# Fitting an antibody to the helices of a rhodanese domain

How does an antibody cover a surface that is partly oily and partly polar? This site, on a rhodanese domain-containing protein from Clostridium, mixes methionines, leucines and a tyrosine with serines and charged side chains. Burying the nonpolar groups is generally favorable, but polar groups that lose their water need new partners.

Target sequence: MSMGKISAEELRRKMDGNEKLVILDLRDEQAYREGHIEGAILISLSDISHDIEDIVQNKDETVCVYCYSGNKSARAAMMLEYLDYSNVCDLGGITNWSYDLKK

Starting antibody Fv: VH: EVQLVQSGAEVKKPGSSVKVSCKASGGIFSFELISWVRQAPGQGLEWMGVIHLLSRDINYAQKFQGRVTITADESTSTAYMELSSLRSEDTAVYYCAREPLAKGKAISWGQGTLVTVSS VL: NFMLTQPHSVSESPGKTVTISCTRSSGSIRSNPVQWYQQRPGSAPTTVIYENNKRPSGVPDRFSGSIDSSSNSASLTISGLKTEDEADYYCQSYDSSTFAVVFGGGTKLTVL

Predicted structure:
Amino acid sequence: MSMGKISAEELRRKMDGNEKLVILDLRDEQAYREGHIEGAILISLSDISHDIEDIVQNKDETVCVYCYSGNKSARAAMMLEYLDYSNVCDLGGITNWSYDLKK
Amino acid sequence: EVQLVQSGAEVKKPGSSVKVSCKASGGIFSFELISWVRQAPGQGLEWMGVIHLLSRDINYAQKFQGRVTITADESTSTAYMELSSLRSEDTAVYYCAREPLAKGKAISWGQGTLVTVSS
Amino acid sequence: NFMLTQPHSVSESPGKTVTISCTRSSGSIRSNPVQWYQQRPGSAPTTVIYENNKRPSGVPDRFSGSIDSSSNSASLTISGLKTEDEADYYCQSYDSSTFAVVFGGGTKLTVL
Repeated sequence: MSMGKISAEELRRKMDGNEKLVILDLRDEQAYREGHIEGAILISLSDISHDIEDIVQNKDETVCVYCYSGNKSARAAMMLEYLDYSNVCDLGGITNWSYDLKK
Repeated sequence: EVQLVQSGAEVKKPGSSVKVSCKASGGIFSFELISWVRQAPGQGLEWMGVIHLLSRDINYAQKFQGRVTITADESTSTAYMELSSLRSEDTAVYYCAREPLAKGKAISWGQGTLVTVSS
Repeated sequence: NFMLTQPHSVSESPGKTVTISCTRSSGSIRSNPVQWYQQRPGSAPTTVIYENNKRPSGVPDRFSGSIDSSSNSASLTISGLKTEDEADYYCQSYDSSTFAVVFGGGTKLTVL
């Protein structure tokens, strides 16, 4: 599978450079409220196929995904590519994120 | 083209269990919903439960909660439904139905598995 | 949760048009896609309409589906009725929060 892994440093750089991107948080609502990557949209793995086209209408837009440990984000990235999203980036687990979180 | 092939007919005694298999070919198994639906003789379609293969979430119809177990084996592209504590009223044709998570694709049905519960 | 209500039976002559209704009891019919299945005696159901109004490959264009928000219902319309259309027809939708599947009670179509 030709899926783009992204490091925390690369994602931070894209955010600092004001690149147009969408970040999806695949964790549960409790974890999201306790701290999430700035601008991340909460969405469950089970809702992606149903909801993603309303959230990200332009399939060429960069979509980055993360979860708690990386397991769900890999599956989400594969599903997004299957749905013809052309620029999907997998951060893996939030444990890879060394920067500030928002509440 | 997507095909669903179910295990063969079974005759069971009351109080026993049955496990029906549903092997999918074509499509991408992990990107699908698999529902189990039964139809008693002369009756309509009755939903039993669903597995969302991408997220691994499972939801059961209230009527069957506690008696039905839905599982899947991704390595063999096979879903299973097990119904326990069988009663004569459980005599029915049991279907698996497959919905791809990608939009624009139709739901496919297995051929059905007759389960007869009799003493 | 909601129910989908269909007439128990409908009948019509060959060549004519029939419409089978499917009314949602609570929440909007537009909230979740509606499917329609044909089931001939002794056979598994087959999909004739999905996502409200789309036909699978091989389903004739005389089968059509529609949604009416004002009556909170879906409809299956079969024009140019043929005797082979005699079957049971089920509508189906979802509860999006649980992925629970909801079937209508079914409609027996008789072609006289």

Every structure here, and every gain, loss or lack of change, is estimated by computation and has not been measured. The prefixes H: and L: mark the antibody's heavy and light chains, and target residues have no prefix. Numbering is sequential along each chain. Each mutant is built on and compared with the reference, the best design so far.

## The heavy-chain loops over the helices

Mutating H:serine 30 to isoleucine is predicted to stabilize the complex greatly. In CDR-H1, the serine has no lasting contact with the target, whereas isoleucine rests against Arg75 and Met78. Arg75 also gains a hydrogen bond from the H:Leu53 backbone and a salt bridge with framework residue H:Glu74, so the added bulk may hold it near these partners. This mutant becomes the reference.

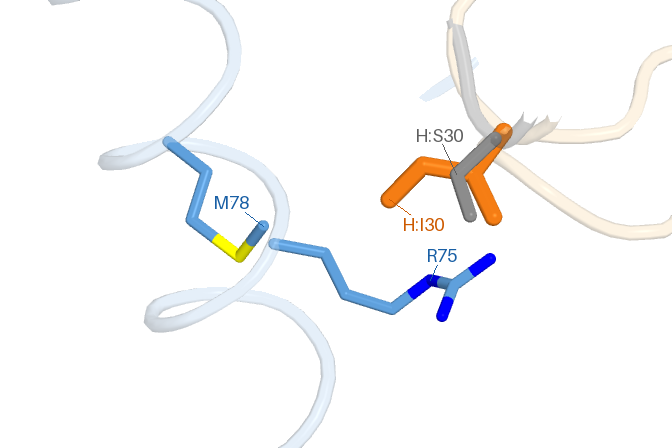
H:serine 30 to isoleucine beside Arg75 and Met78, with the old side chain gray, the new one orange and target residues blue. Each close-up shows one of several predicted models, with close polar atoms joined by dashes; the text counts only contacts that most of the models share.

With H:histidine 52 to serine, the prediction is a strongly destabilized complex. This CDR-H2 histidine lies against Ser46 and hydrogen bonds to its backbone. Serine is probably too short to do the same, though the mutant has no reliable pose to inspect.

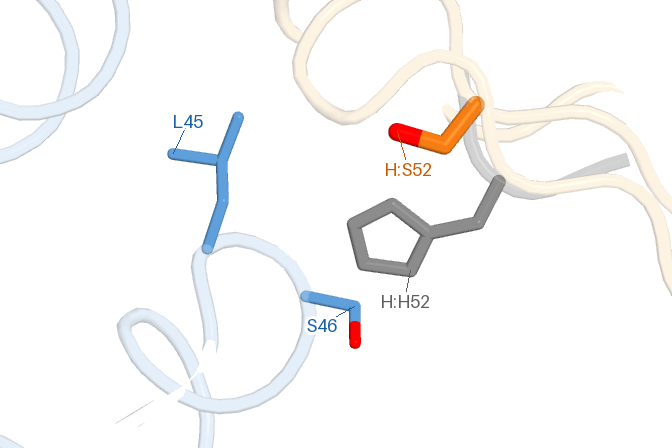
H:histidine 52 to serine, with Leu45 and Ser46.

In CDR-H3, H:alanine 102 to leucine is predicted to destabilize the complex. Alanine only grazes Met79, Tyr82 and Leu83, while leucine presses against the latter two. That looks like useful hydrophobic packing, so the contacts do not explain the loss.

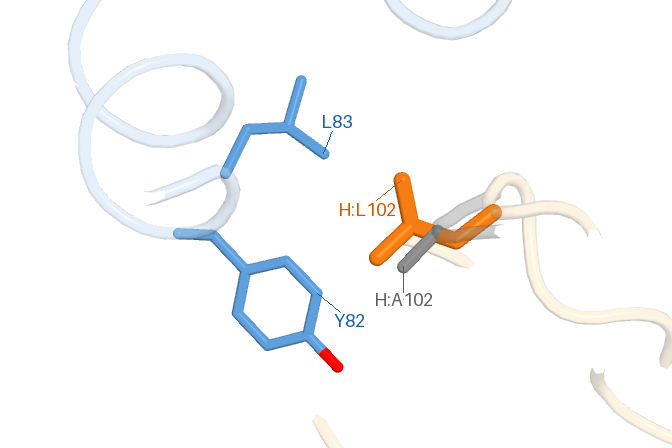
H:alanine 102 to leucine, with Tyr82 and Leu83.

Next door, H:leucine 101 to methionine also lowers predicted stability. Both side chains meet Met79, and methionine reaches Ser49 as well. The extra contact may not repay the cost of ordering a more flexible side chain.

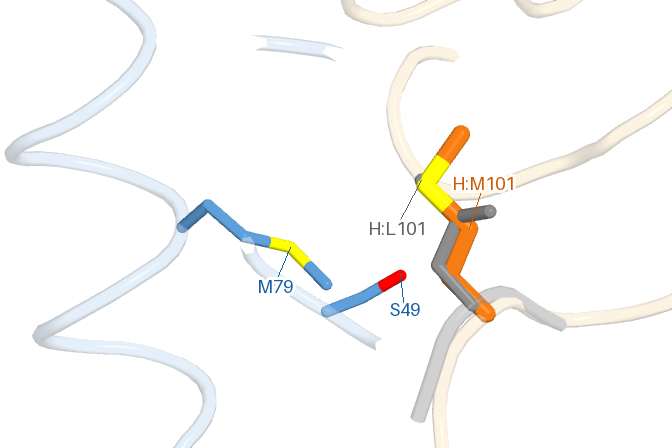
H:leucine 101 to methionine, with Ser49 and Met79.

Changing H:serine 55 to aspartate is predicted to destabilize the complex severely. The CDR-H2 serine nestles against Leu45 and Ser46, and the mutant cannot be placed with confidence. Burying a charge beside a leucine is a plausible cause.

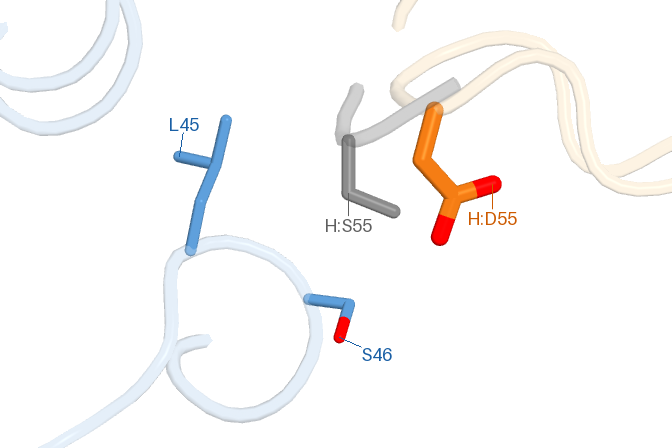
H:serine 55 to aspartate, with Leu45 and Ser46.

The isomer swap H:isoleucine 30 to leucine destabilizes the modelled complex. Leucine keeps the contact with Met78 but loses the one with Arg75, suggesting that the position of the branch matters as well as hydrophobicity.

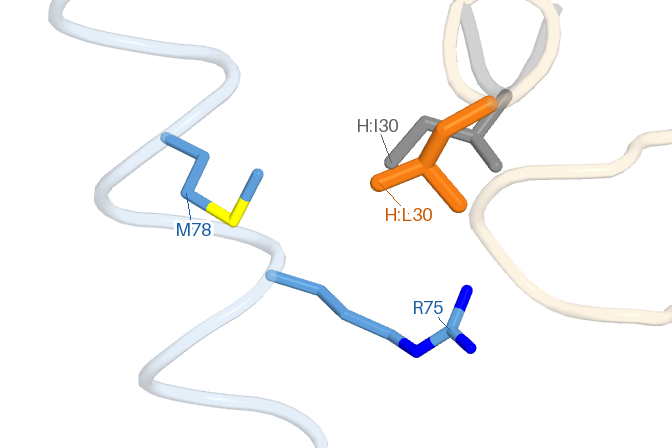
H:isoleucine 30 to leucine, with Arg75 and Met78.

Together, H:phenylalanine 31 to isoleucine and H:leucine 54 to valine bring a large predicted destabilization. In the reference, the phenylalanine spans Met78, Met79 and Tyr82, while the leucine fits against Leu45, Arg75 and Met79 and forms a backbone hydrogen bond to Arg75. No dependable pose emerges for the mutant. Smaller side chains may leave gaps, but neither mutation can be blamed alone.

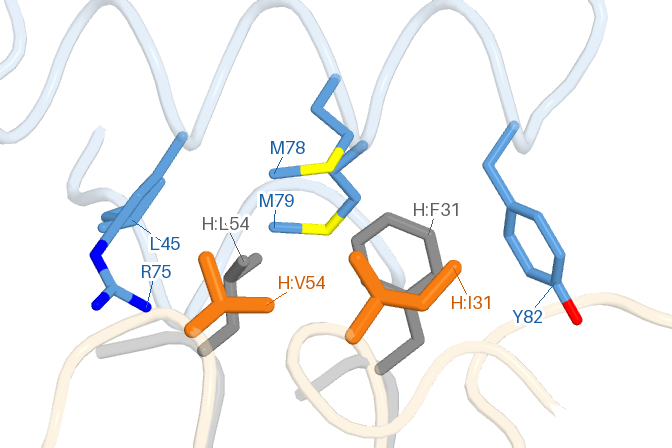
H:phenylalanine 31 to isoleucine and H:leucine 54 to valine, with Leu45, Arg75, Met78, Met79 and Tyr82.

Taking H:isoleucine 30 to threonine is predicted to destabilize the complex. Threonine branches at the same carbon, yet it merely brushes Arg75 and no longer meets Met78. Alongside serine and leucine, it suggests that this position needs isoleucine's combination of shape and nonpolar bulk.

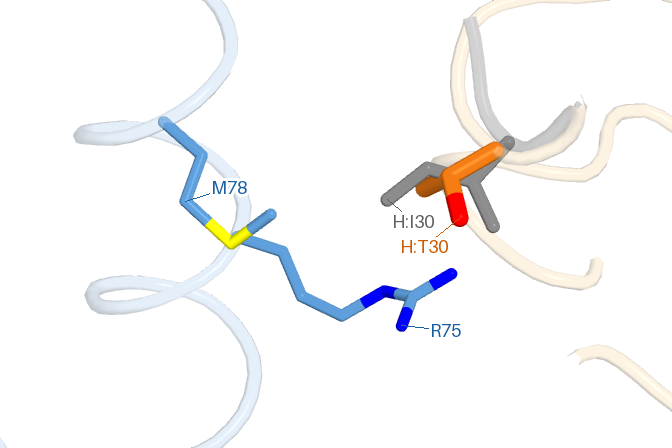
H:isoleucine 30 to threonine, with Arg75 and Met78.

For H:histidine 52 to aspartate, computed stability falls steeply. The antibody adopts a different pose, in which aspartate forms a salt bridge with Arg75 and the histidine's contacts with Ser46 are gone. The new charge pair apparently cannot make up for the original arrangement.

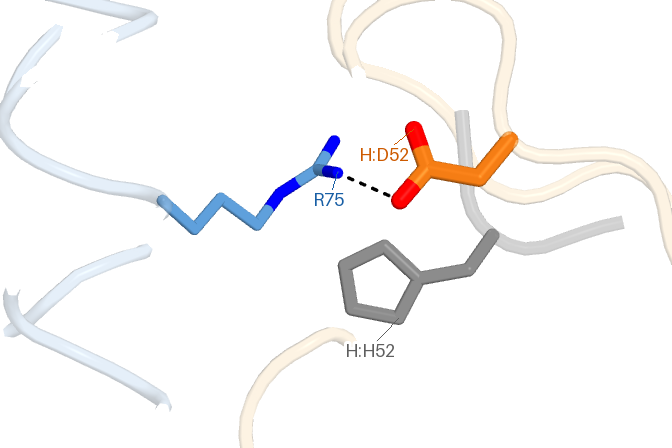
H:histidine 52 to aspartate near Arg75, with the old binder laid onto the new pose.

Combining H:leucine 54 to tyrosine with H:leucine 101 to methionine is predicted to destabilize the complex strongly. Tyrosine keeps the leucine's contacts, reaches Ala76 and hydrogen bonds to the Leu45 backbone, while methionine stays on Met79. However, H:His52 loses both its bond and its packing with Ser46, and H:Ser55 leaves Leu45. The larger ring may displace its loop, although the methionine is already unfavorable alone.

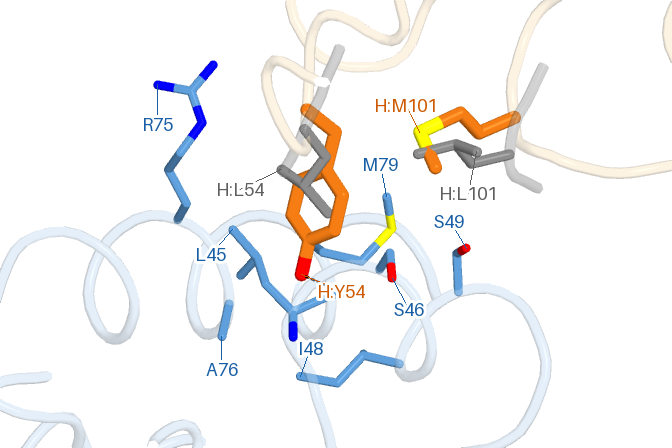
H:leucine 54 to tyrosine and H:leucine 101 to methionine, with target residues including Leu45, Ser46, Arg75, Ala76 and Met79.

## The polar contacts at His50, Ser46 and Arg75

Pairing H:lysine 105 to serine with L:serine 96 to arginine is predicted to stabilize the complex. The CDR-H3 position gives up a glancing touch with Tyr82. In CDR-L3, where serine has no regular partner, arginine lies against the target's His50 and hydrogen bonds to it. That added reach could explain the gain, but the two mutations are not tested separately. Both enter the reference.

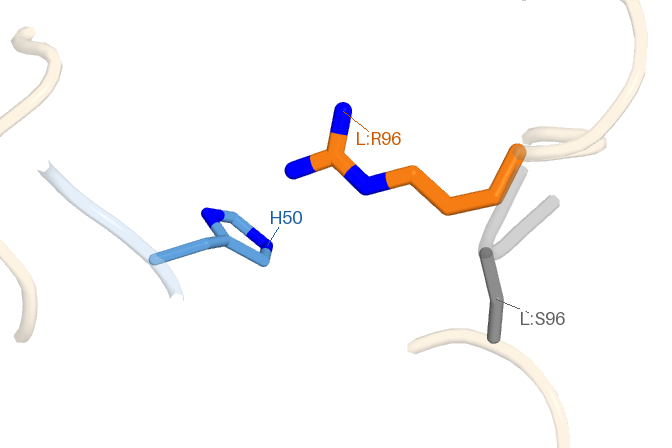
L:serine 96 to arginine, with His50.

A mutant carrying H:histidine 52 to asparagine and H:arginine 56 to glutamate has lower predicted stability. Glutamate replaces a positive charge near Arg75 with a salt bridge, which would ordinarily help. But asparagine hardly reaches Ser46, the bond to that backbone disappears, and L:Arg96 loses its hydrogen bond to His50. These losses may mask a benefit from glutamate.

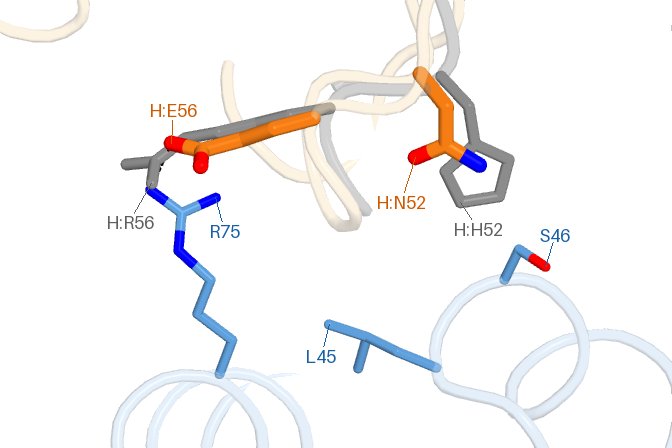
H:histidine 52 to asparagine and H:arginine 56 to glutamate, with Leu45, Ser46 and Arg75.

Introducing H:isoleucine 30 to arginine along with H:serine 55 to aspartate sharply destabilizes the computed complex. The pose is uncertain, but arginine would put a like charge where isoleucine meets Arg75, and aspartate would add a charge beside Leu45 and Ser46. Since the aspartate is very damaging alone, the arginine's share is unknown.

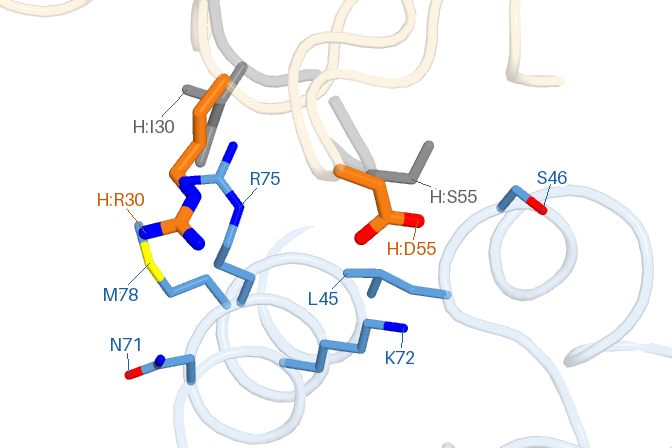
H:isoleucine 30 to arginine and H:serine 55 to aspartate, laid onto the earlier design's pose near Leu45, Ser46, Arg75 and Met78.

## The margins of the interface

The mutation H:glutamate 32 to serine is predicted to stabilize the complex, and it joins the reference. Neither residue touches the target consistently, so direct contacts offer no explanation. An effect on the shape or charge of CDR-H1 is possible.

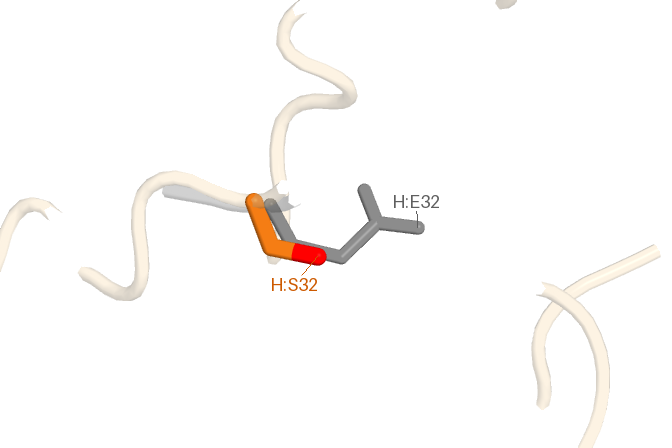
H:glutamate 32 to serine, with no target residue close enough to draw.

With L:aspartate 95 to glutamate, predicted stability is essentially unchanged. The swap preserves the charge at a CDR-L3 position where neither side chain has a steady target partner. The reference keeps aspartate.

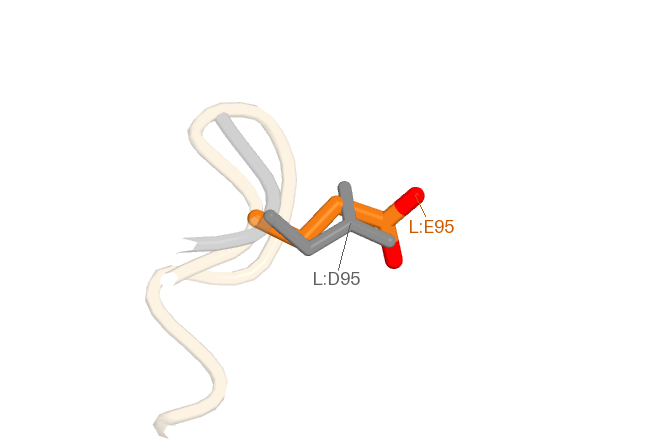
L:aspartate 95 to glutamate, with no target residue near enough to show.

## The surface around Leu45 and Met79

For H:leucine 54 to tryptophan plus L:phenylalanine 99 to histidine, a major destabilization is predicted. No trustworthy pose results. Tryptophan may be too large for the space among Leu45, Arg75 and Met79, and histidine may not reproduce the phenylalanine's packing against Ser46, but their effects cannot be separated.

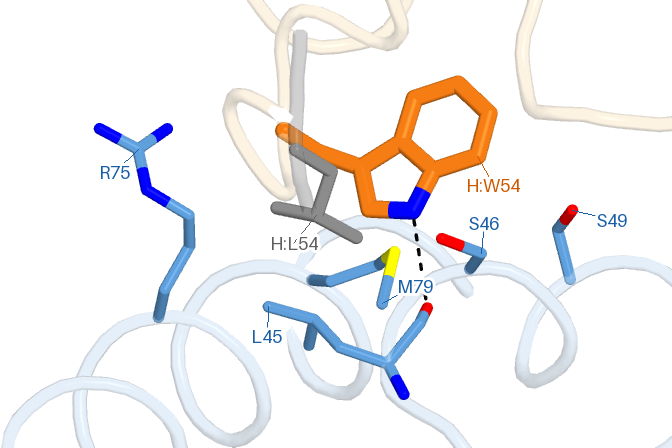
H:leucine 54 to tryptophan, with Leu45, Ser46, Ser49, Arg75 and Met79.

Joining H:leucine 54 to asparagine with H:alanine 102 to threonine is predicted to destabilize the complex greatly. Asparagine retains the backbone hydrogen bond to Arg75 but none of the leucine's packing, and H:His52 loses its bond to Ser46. Threonine rests on Tyr82, as alanine does in the current reference. The contacts point toward position 54, without clearing the threonine.

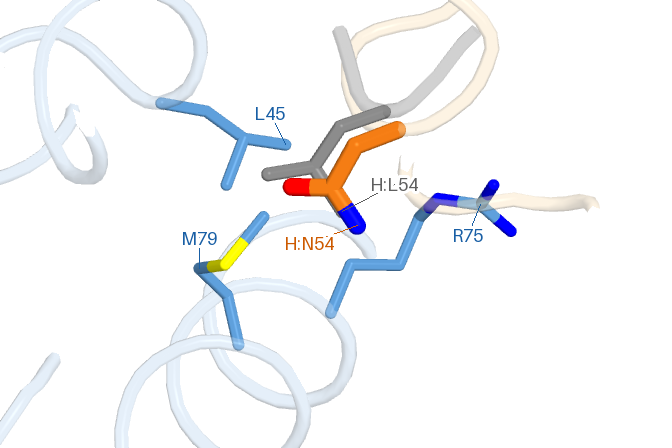
H:leucine 54 to asparagine, with Leu45, Arg75 and Met79.

## The whole interface

The best design of the series carries H:serine 30 to isoleucine, H:glutamate 32 to serine, H:lysine 105 to serine and L:serine 96 to arginine. Its complex is predicted to be far more stable than the starting one, and its interface is modelled with confidence.

Final antibody Fv: VH: EVQLVQSGAEVKKPGSSVKVSCKASGGIFIFSLISWVRQAPGQGLEWMGVIHLLSRDINYAQKFQGRVTITADESTSTAYMELSSLRSEDTAVYYCAREPLAKGSAISWGQGTLVTVSS VL: NFMLTQPHSVSESPGKTVTISCTRSSGSIRSNPVQWYQQRPGSAPTTVIYENNKRPSGVPDRFSGSIDSSSNSASLTISGLKTEDEADYYCQSYDRSTFAVVFGGGTKLTVL

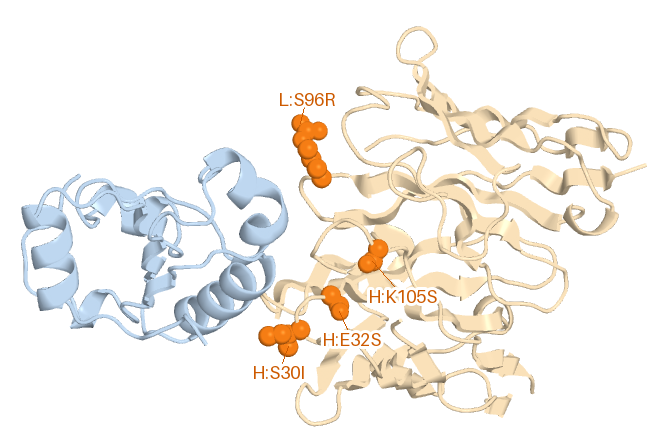
The final complex, with the target pale blue, the binder pale orange and side chains that differ from the start as orange spheres.

The predictions favor closely fitted nonpolar side chains over these helices. H:Phe31 covers Met78, Met79 and Tyr82, H:Leu54 sits among Leu45, Arg75 and Met79, and H:Leu101 adds to the cover on Met79. H:Ile28 and the small H:Ala102 meet Tyr82. At H:30, isoleucine is the best residue tried, lying against an Arg75 that also bonds to H:Glu74 and the backbones of H:Leu53 and H:Leu54.

On the polar side, they favor histidine at H:52 for the Ser46 backbone and a small, neutral residue at H:55, with L:Phe99 also against Ser46. Serine is preferred to glutamate at H:32, and L:Arg96 is favored together with H:Ser105.

The predictions argue against aspartate at H:52 or H:55, methionine at H:101 and leucine at H:102. Replacing H:Leu54 also looks risky, although it is only ever changed alongside another residue. Above all, they favor keeping the hydrogen bond from H:His52 to Ser46: every mutant seen to lose it fares worse, even when it gains a salt bridge or extra packing.